Scientist: The target is a bacterial beta-lactamase. Which site are we looking at?

Colleague: A surface formed by helices and neighbouring loops. All structures and outcomes here are computed predictions, unverified by measurement.

Scientist: The target sequence is: MQVFDLPVHRVSSWIFNGYLVAIDEDHALMVDPGIPVVSDRLVAALRKDLGREDCKAVTVLATHGHSDHVGGVSHLCDTLGDTATEVFLPDLCRSYLAGEKPRRFGTLTASVRFAPVWRQQPFERRALAQFASTARTAGYGANDRMTTDFDITGFLAGGDTIVGAPGWEVIHAPGHTDDSTCYYHRDSATLLAGDAVATIDGRAWFNPEYVDLAASTETEERLRSLDVRHLLPGHGLPITATNVWRSAISANEPPPGRGLLASCSRRFGRWTR

The starting design, a 70-residue minibinder, is: GTTVTKYRKDDKIIIIITNEDGNSLTVIIDKDGDVYLKASDDEDHFIMVIIHDDEVIVMVNGEIYYVPLN

Predicted starting complex, target first:
Amino acid sequence: MQVFDLPVHRVSSWIFNGYLVAIDEDHALMVDPGIPVVSDRLVAALRKDLGREDCKAVTVLATHGHSDHVGGVSHLCDTLGDTATEVFLPDLCRSYLAGEKPRRFGTLTASVRFAPVWRQQPFERRALAQFASTARTAGYGANDRMTTDFDITGFLAGGDTIVGAPGWEVIHAPGHTDDSTCYYHRDSATLLAGDAVATIDGRAWFNPEYVDLAASTETEERLRSLDVRHLLPGHGLPITATNVWRSAISANEPPPGRGLLASCSRRFGRWTR
Amino acid sequence: GTTVTKYRKDDKIIIIITNEDGNSLTVIIDKDGDVYLKASDDEDHFIMVIIHDDEVIVMVNGEIYYVPLN
């Protein structure tokens, strides 16, 4: 999907969204290459769909260190070959890679809360298989410590600039994880939300999977203060609207609907904290 | 190996995945669509449950089980 005068393209395999930002003919951002097939689709979007086979530089960004957002980075770098490639992770990932254990939410309860989001995108057995095979080799979540199988150029904190990508702001957005980060382009009102915000049934949903509800609440307040007309989540379908927050669901509110997974989320989720 | 048992009881679908050591994961889907998970041990398990088409798909610590609904 191309967004306004700033071409942003979503690629996906089942629930794993990756985003390509074509900065100019020679430079692109690739955000959240979560599994190898998403990495392949990001490169194909750049080289085949946009015809930028001679692109000189790619900047790879992650919204956070969970394995489903970095699990395709090694494969992406291999596929890009001789293209100059730089990889940036959120600043807190520095301490995780140095040995600090990132906080994690309980997998049983979290999976129950978030499952309705997974149903929205066409299931692909390959996506689950690739996630299962990479979940313990890159990132954290399945593991209680962060690891990587790729080289890291640097780390980005809230308020930092992204070299070669003017107009993009780095927003520290803790709650889902402590390192959770959004990338925001103010002039086009575009938010690459990662997992700070998911989408369900055409509505923004501040992620009910969190390690810190107080931080998530503060993040929600800050994000609601931004002009966002294009919400590009890590999971779920993008939303374009005059104000994406009008019908937004807070992190501690259960999902709407009566499907199997929505009912489970309401029952197991224990939505008061 | 691993044993996967599926049966229906009282309008519920019950799936039990049991490993060679006798440890199990139980997935219960009730008539309202609610999913209950119970592990036989206190280990920290990485679990995903997906209901898609005619299947319940369960990933447990990187192993994937495809269980037909019929």

Does I50M+I64W strengthen the binder's hold on the target?

Colleague: No, predicted binding gets weaker. Both mutations replace strand isoleucines, but neither this variant nor the start docks reliably, so contacts cannot explain it. The start remains the current lead.

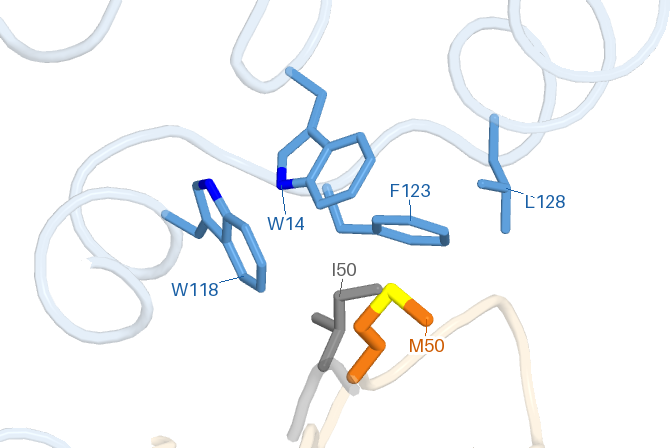
I50M near target Trp14, Trp118, Phe123 and Leu128, with the old side chain gray, the new orange and target residues blue. Only one of the repeated predictions is pictured each time, with dashes for its possible hydrogen bonds; the text counts only contacts that most of the models share.

Scientist: Might T5K+V35I bind more poorly?

Colleague: No, it is predicted to bind far better and becomes the current lead. The binder now adopts a defined pose, with Ile35 on strand 4 against target Phe268, while Lys5 makes no lasting contact. Isoleucine's extra carbon may improve hydrophobic packing, though neither mutation is tested alone.

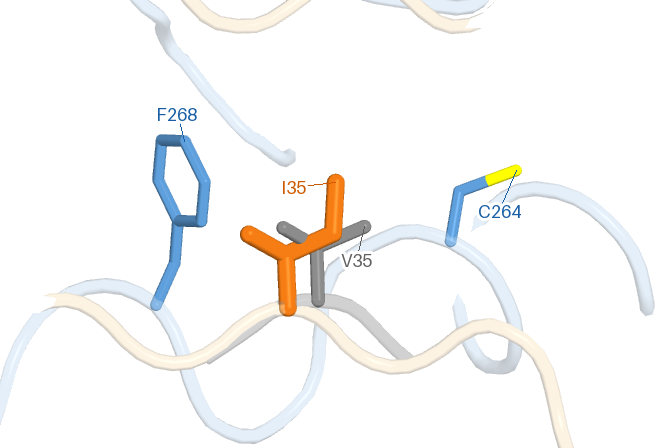
V35I with target Cys264 and Phe268.

Scientist: Does F46Y+N61E reduce binding?

Colleague: Yes, predicted binding falls sharply. In the current lead's loops, Phe46 nestles against target Phe131, Ala135 and Ala142, and Asn61 hydrogen-bonds to target Arg136. With a hydroxyl added to one and a negative charge to the other, the pose becomes uncertain.

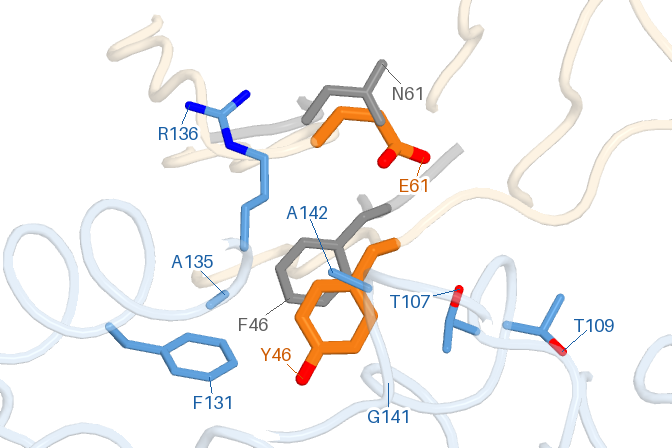
F46Y+N61E with target Phe131, Ala135, Arg136 and Ala142.

Scientist: Would you keep or drop F46Y alone?

Colleague: Drop it; modelled binding suffers badly, and the pose is again lost. One hydroxyl is enough, perhaps because in this pose it meets a nonpolar patch without a hydrogen-bond partner.

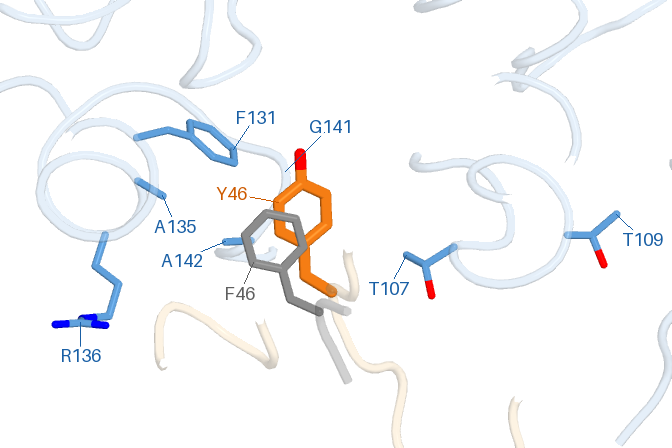
F46Y with target Thr107, Phe131, Ala135 and Ala142.

Scientist: If the current lead acquires Y36R+E43D, which way does binding move?

Colleague: Downward, the predictions say. Binder Tyr36 lies against target Arg267 and Trp271, and loop residue Glu43 grazes target Arg273. Neither replacement keeps a steady contact, so lost aromatic packing may contribute.

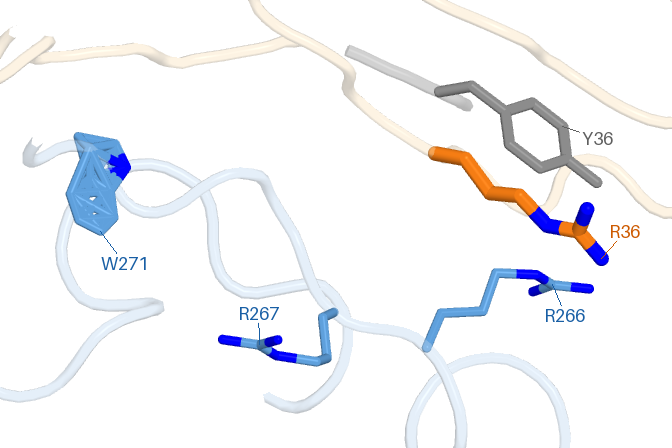
Y36R with target Arg266, Arg267 and Trp271.

Scientist: Tell me whether T26W+D44N+H45Q+F46S gains or loses affinity.

Colleague: It loses predicted affinity and has no reliable pose. Binder Thr26 has no steady partner, but Asp44 forms a salt bridge with target Arg104, and His45 a backbone hydrogen bond with target Thr107. Removing both the charge and the Phe46 ring plausibly unseats this binder loop.

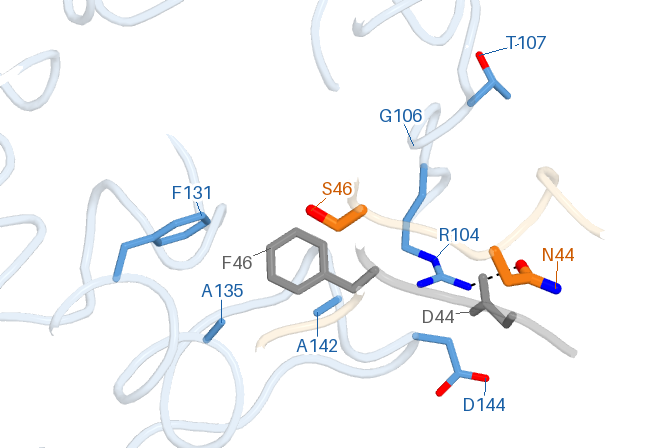
D44N+F46S with target Arg104, Thr107 and Phe131.

Scientist: Does D44P+I50L strengthen the hold?

Colleague: No, predicted binding stays roughly level, so the current lead stands. Binder Pro44 trades the salt bridge for packing against target Arg104. Leu50, on strand 5, keeps target Trp14 and Phe123 but loses Leu128. The pose shifts, and new contacts, including binder Leu37 with target Val112, may offset the losses.

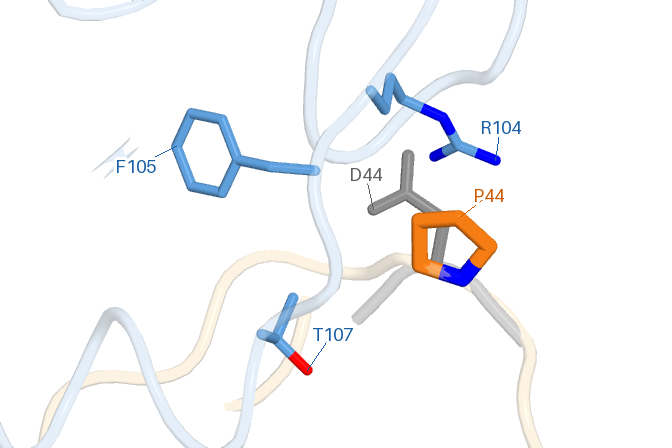
D44P with target Arg104, Phe105 and Thr107, the old binder laid onto the new pose.

Scientist: Might D34E be expected to bind more poorly?

Colleague: No, similar binding is expected, and it isn't adopted. On strand 4, Asp34 touches target Arg266 and Arg267. The longer glutamate meets target Cys264 and forms a salt bridge with Arg267, which may earn little because water competes for both charges.

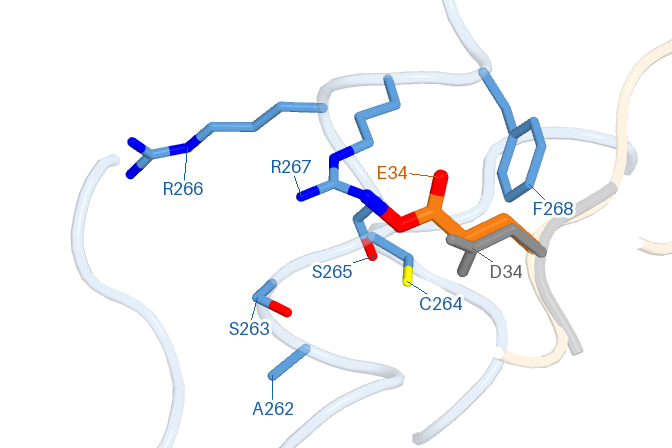
D34E with target Cys264, Arg266 and Arg267.

Scientist: Does D44F+I50L reduce binding?

Colleague: No, it increases predicted binding and becomes the current lead. Binder Phe44 gives up the salt bridge and makes a backbone hydrogen bond with target Thr107, while Leu50 again keeps target Trp14 and Phe123. In the shifted pose, binder His45 hydrogen-bonds to target Arg104. Alongside Leu50, phenylalanine outdoes proline, possibly by leaving the loop backbone freer.

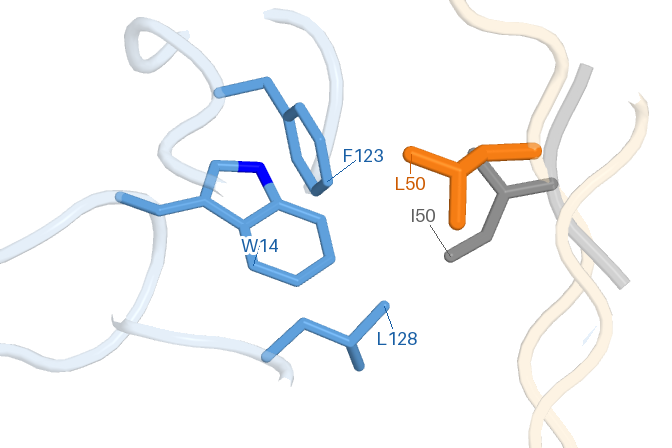
I50L with target Trp14, Phe123 and Leu128.

Scientist: Would you keep L37F+F46Y?

Colleague: Drop it; predicted binding suffers. Binder Leu37 contacts target Val112 and Phe268, whereas the bulkier Phe37 meets only Ser111. Binder Tyr46 keeps most of the ring's packing and this time hydrogen-bonds to target Ser67 and Asp68. Those bonds may not repay the lost hydrophobic contact, but this step cannot separate the mutations.

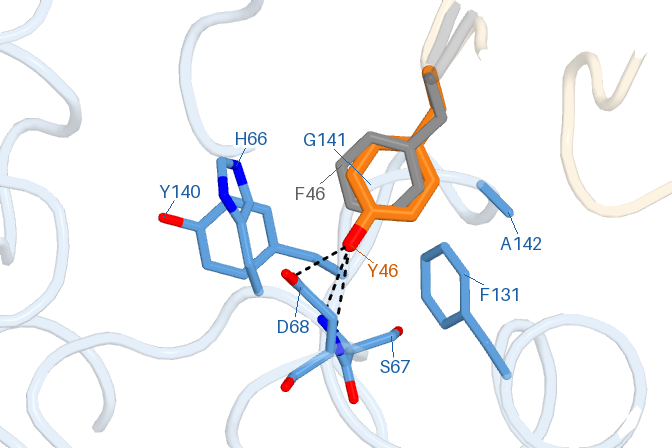
F46Y with target His66, Ser67, Asp68 and Phe131.

Scientist: Suppose the current lead acquires D11G+I13V+V60L+G62F. Where does binding go?

Colleague: Upward, by prediction, and all four carry forward. Binder positions 11, 13 and 60 make no stable contact before or after. Loop residue Gly62 only brushes the target, whereas Phe62 covers target Phe131, Ala135, Gly141 and Ala142. A ring on that nonpolar patch is a plausible cause, though it isn't isolated and the pose also shifts, bringing binder Ile35 onto target Leu260.

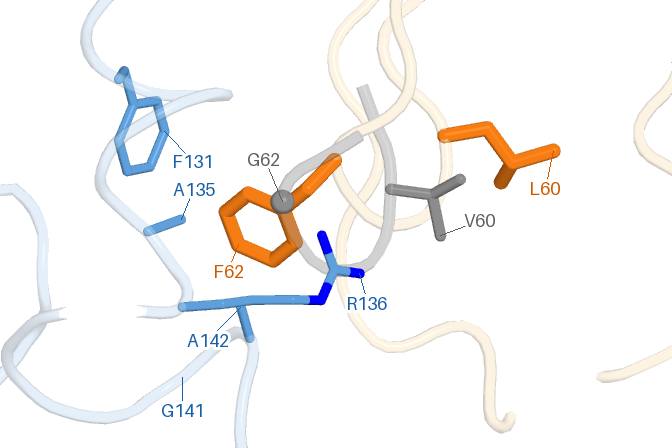
V60L+G62F with target Phe131, Ala135, Gly141 and Ala142.

Scientist: Does I35V+A39P gain or lose affinity?

Colleague: It loses a great deal of predicted affinity. Contacts don't explain it, since binder positions 35 and 39 still meet target Leu260 and Leu108, respectively. Proline lacks a backbone amide hydrogen and may disrupt the pairing of strand 4.

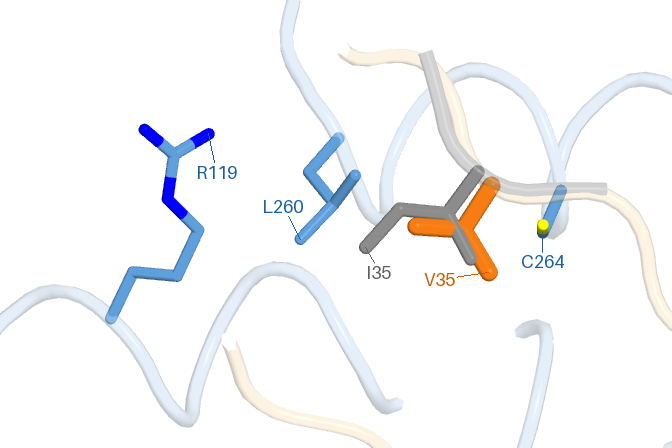
I35V with target Arg119, Leu260 and Cys264.

Scientist: Does K12L+M48F+V49L+F62L tighten the binder's grip?

Colleague: No, computed binding weakens. Binder position 12 stays off the interface and 49 stays marginal. Phe48 adds target Ile15, Leu128 and Phe131 to methionine's partners, Trp14 and Trp118, while binder Leu62 stays around target Phe131. However, the pose shifts and binder Met59 loses target Ala132. Touching more residues need not mean fitting better.

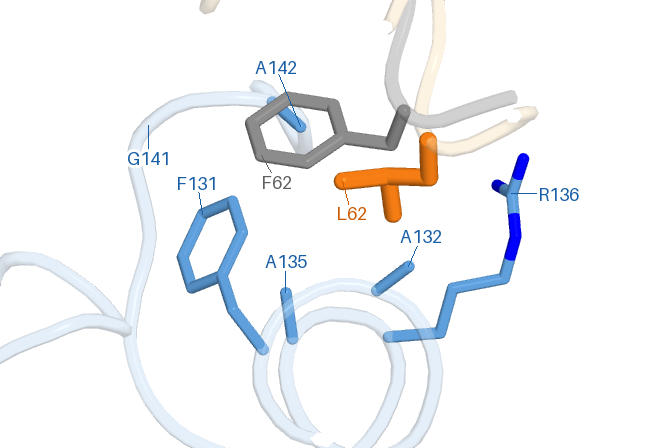
F62L with target Phe131, Ala132, Ala135 and Arg136.

Scientist: Might V13I+I35V bind more poorly?

Colleague: Yes, poorer binding is expected. Binder position 13 still has no steady partner, while Val35 loses isoleucine's contact with target Leu260 and only skims Leu261. Both steps restoring valine fare worse, suggesting that the extra carbon matters, although each includes another mutation.

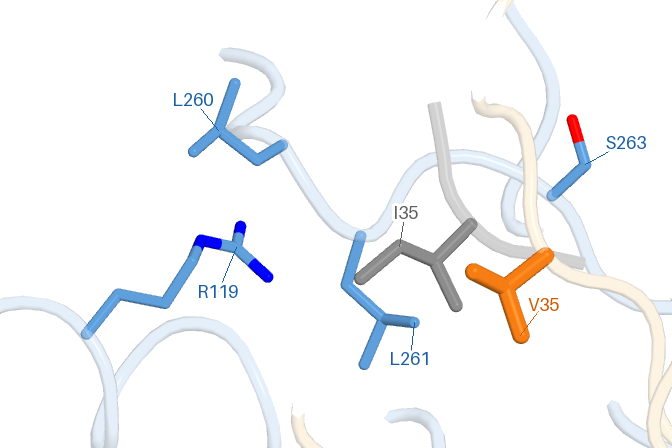
I35V with target Leu260, Leu261 and Ser263.

Scientist: Does F44D reduce binding?

Colleague: No, predicted binding increases, making this the current lead. The restored binder Asp44 loses the backbone hydrogen bond to target Thr107 and only grazes Phe105, Gly106 and Thr107. Contacts don't explain the gain. Aspartate may suit an exposed loop position in this pose, and the ring is evidently unnecessary here.

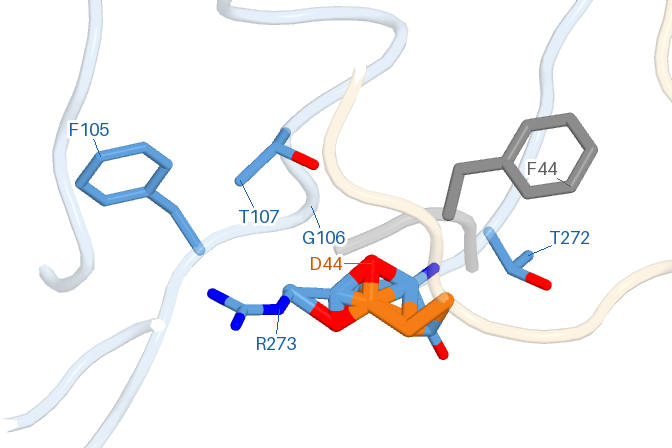
F44D with target Phe105, Gly106 and Thr107.

Scientist: Which design is best overall?

Colleague: That one, carrying T5K+D11G+I13V+V35I+I50L+V60L+G62F. It is predicted to bind far better than the start, with a confidently modelled interface. Its sequence is: GTTVKKYRKDGKVIIIITNEDGNSLTVIIDKDGDIYLKASDDEDHFIMVLIHDDEVIVMLNFEIYYVPLN

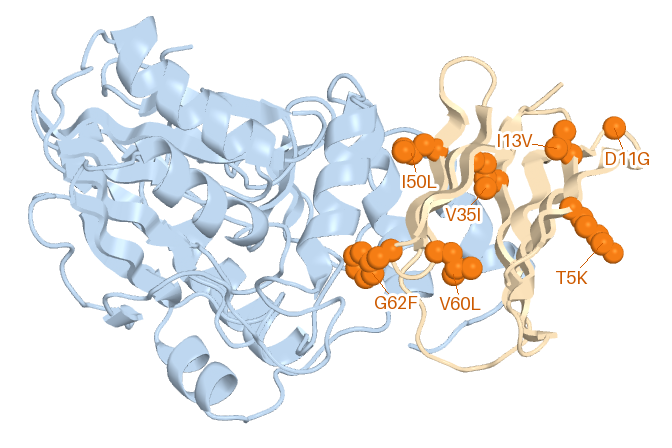
The final complex, with the target pale blue, the binder pale orange and side chains that differ from the start as orange spheres.

Scientist: What does this target want from a binder?

Colleague: The predictions favor a broad hydrophobic face. In the binder's loops, Phe46 and Phe62 set nonpolar rings against target Phe131. On its strands, Met48 and Leu50 meet target Trp14 and Trp118, Met59 and Ile64 meet target Leu128, and Ile35, Tyr36 and Leu37 cover target Leu260, Cys264 and Trp271.

Polar contacts complete the interface. Binder His45 and Phe46 make backbone hydrogen bonds with target Thr107, and the acidic Asp34 and Glu55 pair with target Arg258 and Arg125. In the final binder, aspartate is favored over phenylalanine at 44.

The clearest thing to avoid is tyrosine at binder position 46. Combined mutations also argue, less directly, against valine at 35, arginine at 36, phenylalanine at 37 and proline at 39.